Q: The target is the Mga helix-turn-helix domain-containing protein, or one domain of it: MKHQKLEGYRMEKKSLLLKFLGKSPQLRIIDFLLDNKLLDFSKKELIEELGMSKTTFYRVWRELEELGIVKVSRKFGKTKLYKLNEENDLVKNLIELEKLLISVVAGKIEERKLMVLK

The starting binder is: MIEELKYMVENTTDYDGAKAILRRHMSETRQEILALGPDADAAPRKAALETLRQLKRLLFRAFVREAIAANQ

A model of the two together, with the target as the first chain:
């Protein structure tokens, strides 16, 4: 029961950043862009994919732009497409934190499955 | 295509081969998404994004199956 619930929770969420650091609007945007770092998105797309109110999204987006966390990747017609700025030190450190969280959680999953199989 | 890949992931013992196949499909899907852009009819781009999410879940499942096998 508990193991099935935990496994389903992880498959549904897939994000350790949000699980461990919380689901702030800032982190929700950052996590989506990290999960899709080879792609770029319009602001309208991000609002739709995240289900975030326009008011919250634009307030938070201004903060992310000011910190240099997001950048224009390209223009598709008149629409600007955005991605994470991987050259930004804050972004680099978030990527490293995510890698560390994955490593820690992978170790705990392996330990639990070994105990279950015994 | 997704159903065939799901069957493969649940039944293979060639975990590296399965991951390679999934990563190839993910790369192709990403290229489709990039070419479509968001200004056109959004339905094809949204469908491709959903396909990519499903492929990611299958890749994760392949890693889980590999981990389970390694403990036997």
């Amino acid at each position: 029961m508990k193991h099935q619930k935990l496994e389903g929770y992880r498959m549904e969420k897939k994000s350790l950043l949000l699980k461990f650091l919380g689901k702030s609007p800032q982190l929700r945007i950052i996590d989506f862009l990290l999960d899709n770092k080879l792609l770029d998105f319009s602001k309208k797309e991000l609002i739709e994919e995240l289900g975030m109110s326009k008011t919250t999204f634009y307030r938070v987006w201004r903060e992310l732009e000011e910190l240099g966390i997001v950048k224009v990747s390209r223009k598709f017609g008149k629409t600007k497409l955005y991605k994470l700025n991987e050259e930004n030190d804050l972004v680099k450190n978030l990527i490293e934190l995510e890698k560390l969280l994955i490593s820690v959680v992978a170790g705990k999953i392996e330990e639990r499955k070994l105990m279950v199989l015994k | 295509m997704i159903e065939e890949l799901k069957y493969m992931v649940e039944n293979t013992t060639d975990y590296d081969g399965a991951k390679a196949i999934l990563r190839r499909h993910m790369s192709e899907t990403r290229q489709e998404i990039l070419a479509l852009g968001p200004d056109a009819d959004a339905a094809p781009r949204k469908a491709a994004l959903e396909t990519l999410r499903q492929l990611k879940r299958l890749l994760f499942r392949a890693f889980v199956r590999e981990a389970i096998a390694a403990n036997q």

A: All the structures and effects discussed here are model predictions, untested by experiment.

Q: The first candidate is G37→P, in a binder loop where glycine only grazes target F76. What happens?

A: The mutation is predicted to improve binding and enters the working design. Proline rests against F76, probably offering the aromatic ring more nonpolar surface while stiffening the loop.

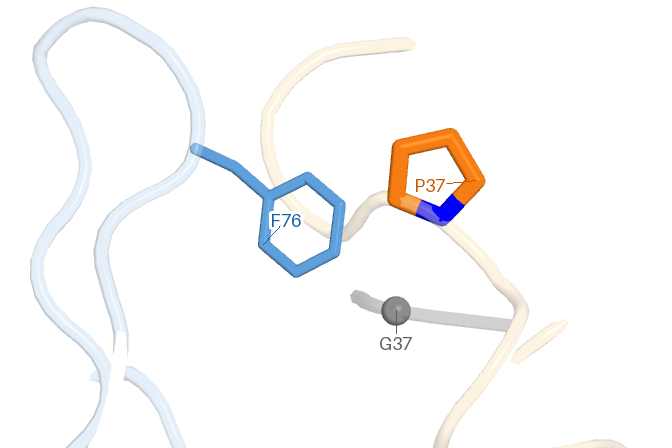
G37→P beside target F76, with the old side chain gray, the new one orange and target residues blue. The close-ups each come from a single predicted structure, whose polar contacts are dashed; the text goes by what most predictions agree on, which may be fewer bonds.

Q: What about D39→F, K46→Y and F60→M? Loop residue D39 touches target F76; in helix 3, K46 brushes target E49 and F60 meets M11.

A: Predicted binding is greatly impaired. F39 contacts target F76 and T79, and Y46 meets E45 and E48, but M60 leaves M11 and only skims K13. The added aromatic contacts bring no net benefit, and the blame cannot be assigned.

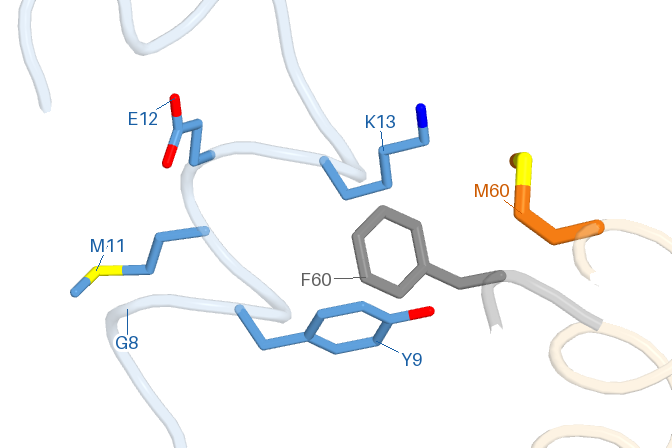
F60→M near target M11, E12 and K13.

Q: Binder K56, in helix 3, forms a salt bridge with target D35 and hydrogen bonds to its backbone and to N36. How does K56→L fare?

A: It is predicted to impair binding severely, and no reliable bound arrangement emerges. Leucine has neither charge nor a side-chain hydrogen-bond donor, so it probably removes an anchor.

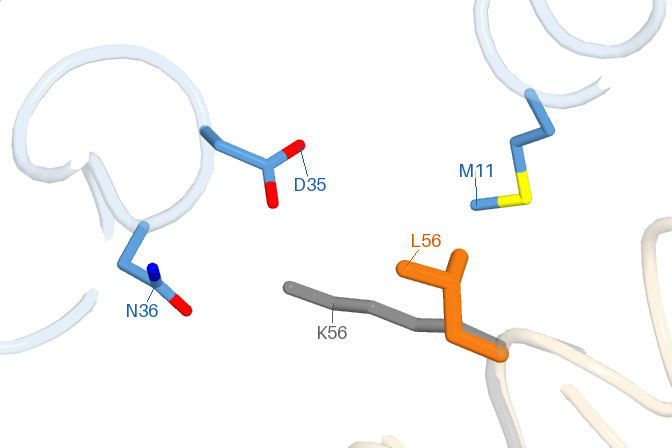
K56→L overlaid on the earlier pose, with target M11, D35 and N36.

Q: And L34→D with R53→Q? In helix 2, L34 touches target L39 and hydrogen-bonds to R74 through the backbone; R53, in helix 3, pairs with target E49.

A: Together they are expected to impair binding. The binder shifts, and D34 keeps the backbone bond and gains a salt bridge to target R74, but loses L39 and sits near the negative D40. Q53 gives up target E49 and merely grazes N36. The new charge pair apparently cannot cover these costs.

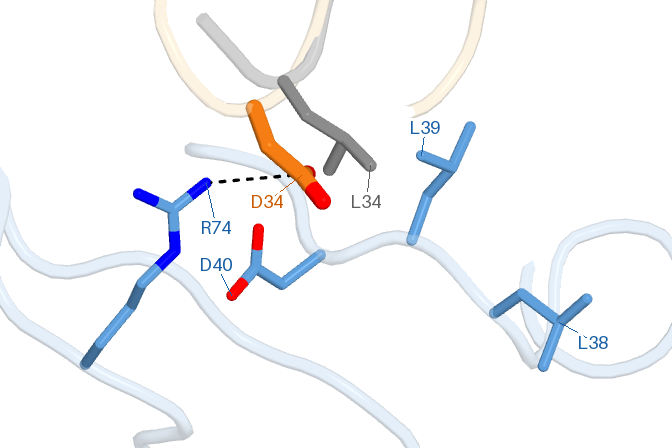
L34→D among target L38, L39, D40 and R74.

Q: Can K56→Y take over lysine's bonds to target D35 and N36?

A: The prediction is strongly impaired binding. Tyrosine finds no lasting partner, although binder L34 gains contact with target R74. A hydroxyl on a rigid ring seems a poor substitute for a flexible, positive side chain.

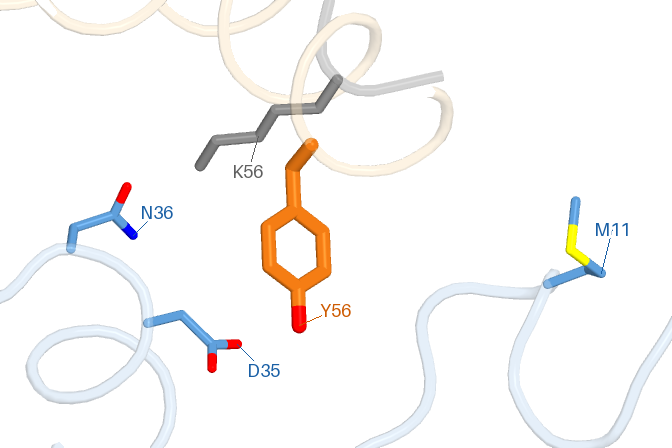
K56→Y with target M11, D35 and N36.

Q: Consider M26→L, F60→Y and F63→V. Of these helical residues, only F60 has a steady target contact, with M11.

A: Predicted binding is essentially unchanged, so the working design stays. The binder repositions, with Y60 against target E12, while L26 and V63 remain unengaged. These positions look tolerant.

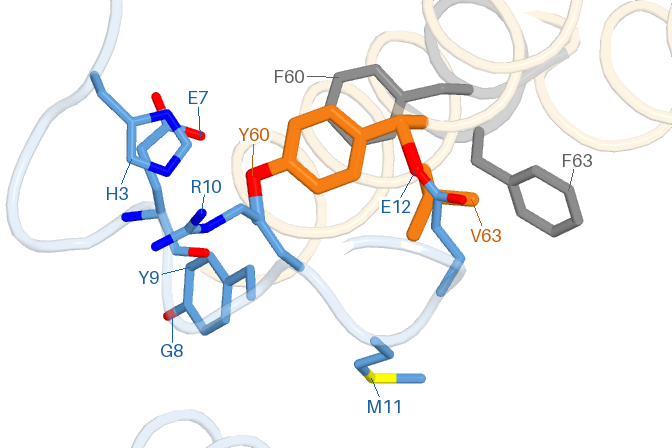
F60→Y and F63→V near target E7, G8, M11 and E12.

Q: What of R30→F, L49→F and K56→D? Binder R30 lies against target L38 and L39, L49 against F41 and E49, and K56 bonds to D35 and N36.

A: This set is predicted to impair binding heavily, leaving no dependable pose. Placing a negative charge by target D35 could be enough, so the phenylalanines cannot be judged.

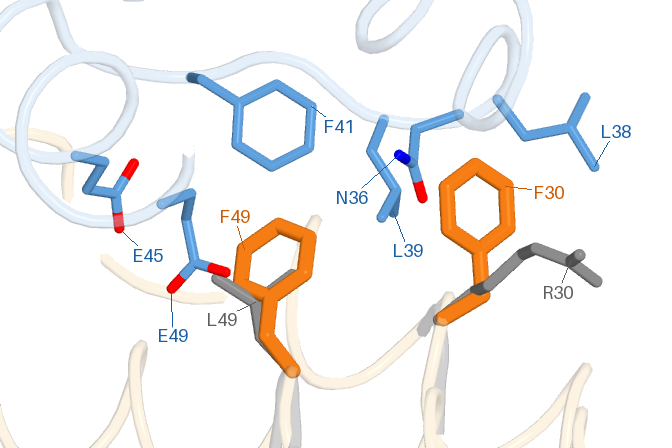
R30→F and L49→F overlaid on the earlier pose, near target L38, L39, F41 and E49.

Q: Next come R45→V, L59→T and F60→Y, in helix 3. R45 hydrogen-bonds to the target's D40 backbone and pairs with E45, close to the positive R74. L59 has no steady partner, and F60 touches target M11.

A: Modelled binding is sharply impaired, and the binder's placement becomes uncertain. Since F60→Y was tolerated earlier, the likelier cause is valine's inability to make arginine's polar bonds, though L59→T may contribute.

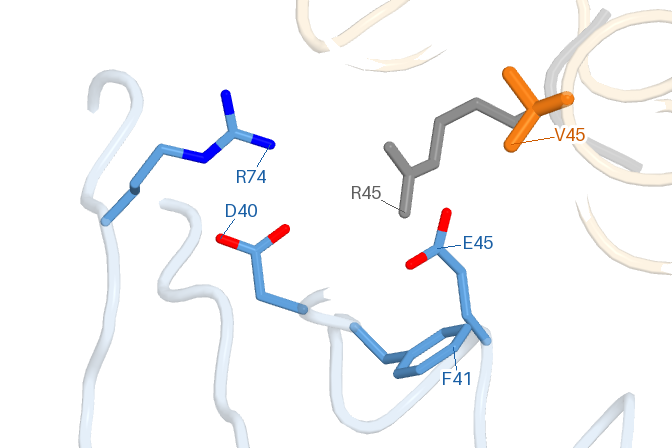
R45→V with target D40, F41, E45 and R74.

Q: How about R23→Y, Q31→A and F60→H? The first two, in helix 2, make no regular target contact, while F60 meets target M11.

A: Little change in binding is predicted, and the candidate is not kept. The pose moves, Y23 and A31 stay unengaged, and H60 brushes target K13. Phenylalanine's contact with M11 appears dispensable.

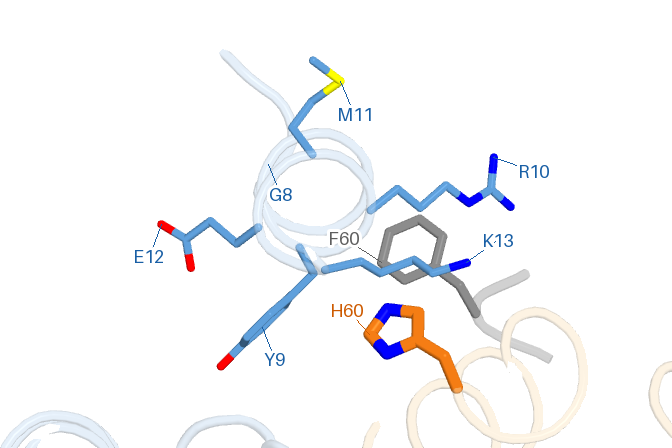
F60→H near target M11, E12 and K13.

Q: Suppose F60→R alone replaces that ring beside target M11?

A: Binding is expected to stay about level, so F60 remains. In a shifted pose, arginine still lies against target M11, presumably using its hydrocarbon stretch in place of the ring.

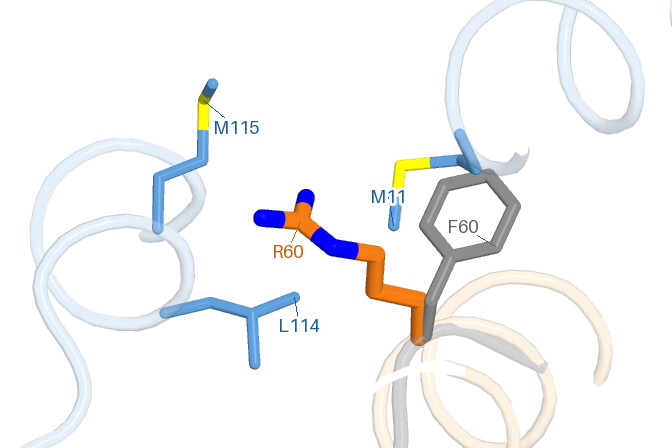
F60→R with target M11, L114 and M115, the old binder overlaid on the new pose.

Q: Binder P38 sits in the loop against target F76 and L81. What does P38→Q do?

A: It impairs predicted binding. Glutamine touches the same residues, so the contacts alone do not explain this; proline's rigidity and nonpolar ring may suit the patch better.

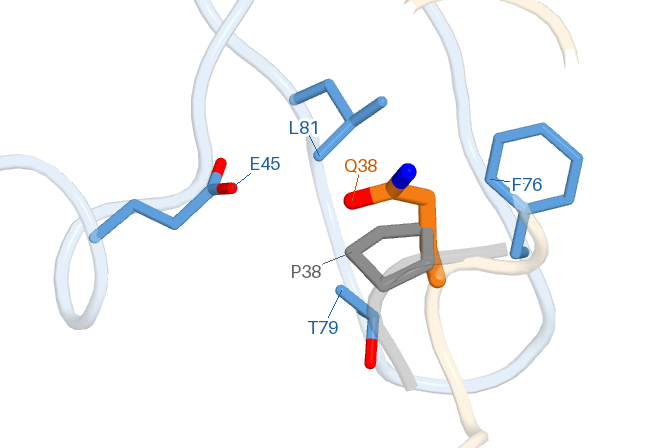
P38→Q with target E45, F76, T79 and L81.

Q: Now take R45→Q, R53→Y and F60→Y. Binder R45 holds target D40 and E45, R53 pairs with E49, and F60 touches M11.

A: A large impairment of binding is predicted, with no trustworthy pose. Removing both positive charges from this acidic surface is the probable cause, though their shares cannot be separated.

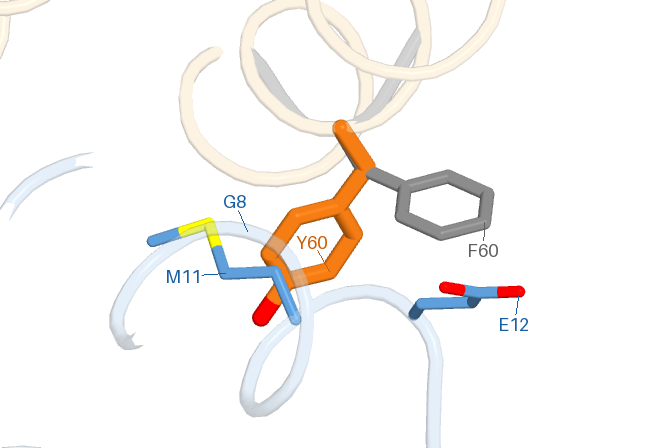
F60→Y overlaid on the earlier pose, with target G8, M11 and E12.

Q: And I33→V, L52→I and K56→S? Binder I33 rests on target L39, L52 skims N36 and L39, and K56 bonds to D35 and N36.

A: These are predicted to impair binding greatly, and the complex has no well-defined arrangement. Short, uncharged serine probably cannot replace lysine, which obscures any effect of the two conservative mutations.

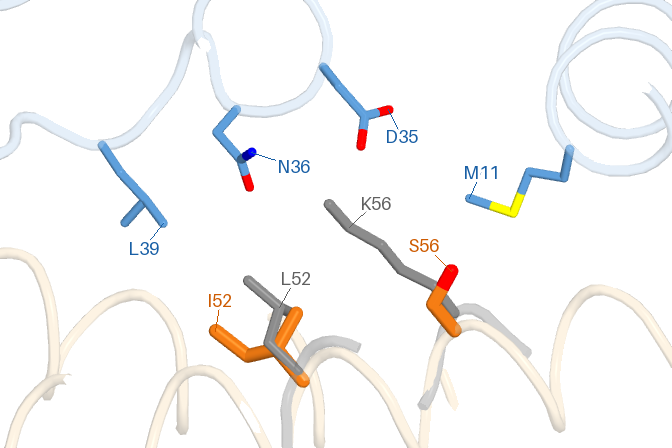
K56→S and L52→I overlaid on the earlier pose, near target D35, N36 and L39.

Q: What follows from L34→F, L49→Y and F63→Y? Binder L34 contacts target L39 and R74, L49 contacts F41 and E49, and F63 has no steady partner.

A: Computed binding is badly impaired. F34 keeps the backbone bond and leans on target R74 but leaves L39. Y49 touches target L39 and F41 but loses E49, and Y63 stays free. The bulky rings may fit poorly, although neither interface mutation is isolated.

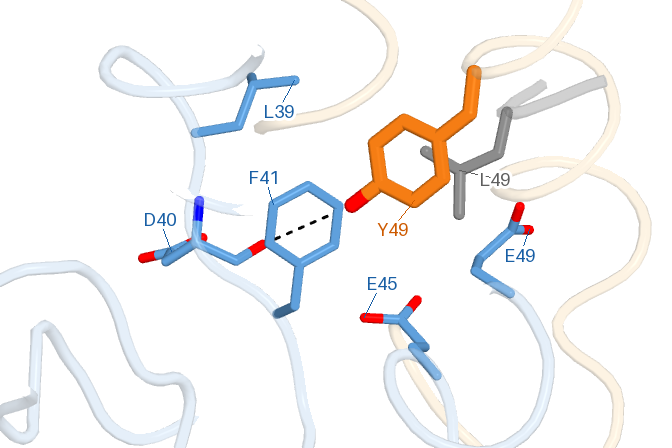
L49→Y near target L39, F41, E45 and E49.

Q: Another candidate combines R30→E, L49→R and V64→E. Binder R30 touches target L38 and L39, L49 touches F41 and E49, and V64 lacks a steady contact.

A: The combination is predicted to improve binding, and all three join the working design. R49 retains target F41 while forming salt bridges with E45, E48 and E49. E30 keeps only L39, and E64 is unengaged. Matching the acidic cluster is a plausible explanation, but no candidate tests L49→R alone.

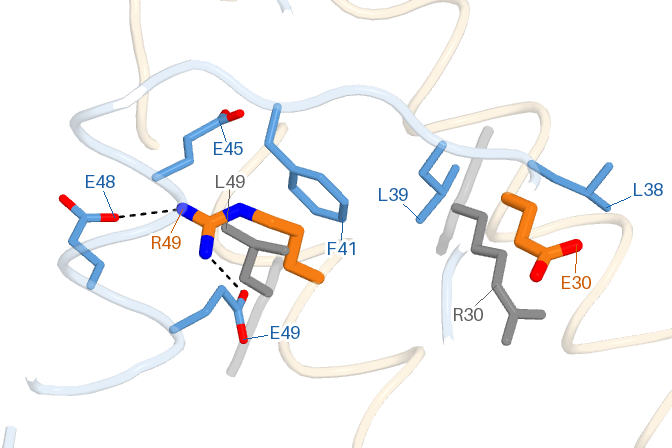
L49→R and R30→E with target L38, L39, F41, E45, E48 and E49.

Q: What about R45→K with N71→T? Binder R45 bonds to the target's D40 backbone and E45; N71, at the end of helix 3, has no steady partner.

A: The pair is expected to impair binding substantially. K45 keeps the salt bridge to target E45 but loses the D40 bond, and T71 meets K113. As the binder shifts, its E30 regains target L38, but its D39 loses F76 and its R49 loses E48. Charge alone may be insufficient at position 45, though N71→T could also matter.

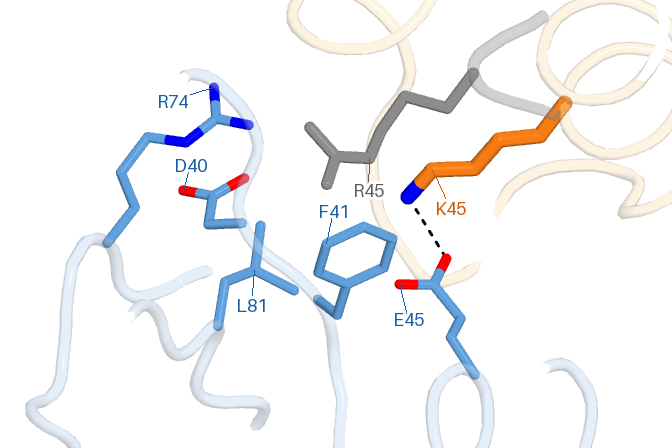
R45→K with target D40, F41, E45, R74 and L81.

Q: And F60→R with A67→R? In the working design, F60 now touches target E12, while A67, further along helix 3, makes no steady contact.

A: Predicted binding improves, and both are kept. R67 forms a salt bridge with target E12, and R60 lies against M11 and K14, despite the latter's like charge. Binder F63 also gains target M11, and R45 settles against E45. Since F60→R alone was neutral on an earlier design, R67 may drive the gain, or the two may cooperate.

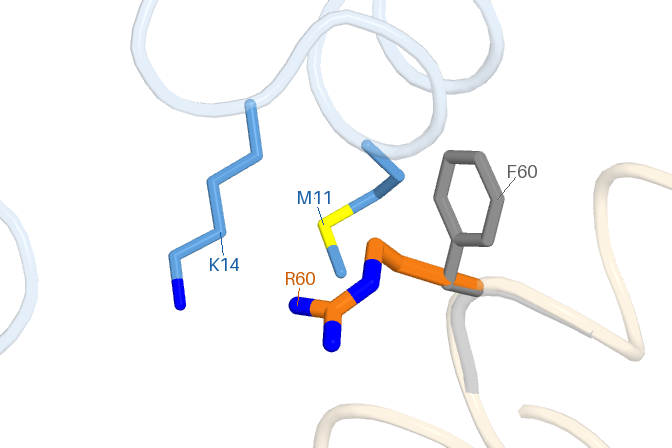
F60→R with target M11 and K14, the old binder overlaid on the new pose.

Q: Which design is best overall?

A: The one carrying R30→E, G37→P, L49→R, F60→R, V64→E and A67→R, which is confidently modelled and predicted to bind far better than the start: MIEELKYMVENTTDYDGAKAILRRHMSETEQEILALPPDADAAPRKAARETLRQLKRLLRRAFERERIAANQ

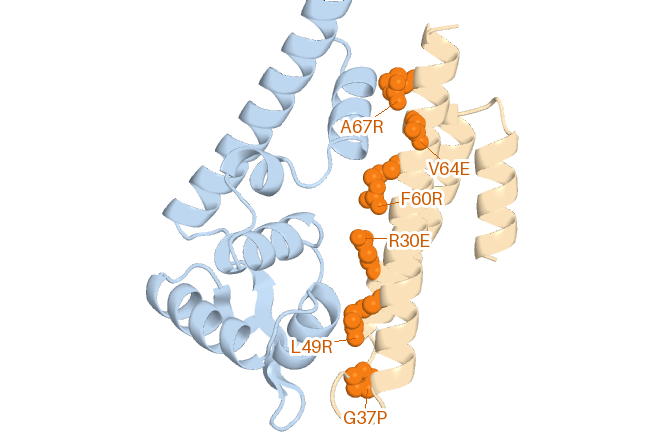
The final complex, with the target pale blue, the binder pale orange and side chains that differ from the start as orange spheres.

Q: What does this target want from a binder?

A: The predictions favor long, positive side chains along helix 3, facing the target's acidic surface: K56 for D35 and N36, R45 for E45 and the D40 backbone, R49 for the glutamates around F41, R53 for E49, and R67 for E12. The evidence is clearest for K56, which was mutated alone.

They also favor compact nonpolar contacts, with binder P37 and P38 against target F76, and binder I33 and L34 against target L39. In the final model, binder L59, R60 and F63 gather around target M11, and binder R23 pairs with target E7, although positions 23, 60 and 63 tolerated other residues earlier.

The predictions argue against replacing K56 or P38 and, less directly, against exchanging R45 even for lysine, removing R53's charge, or placing aromatic rings at 34 and 49.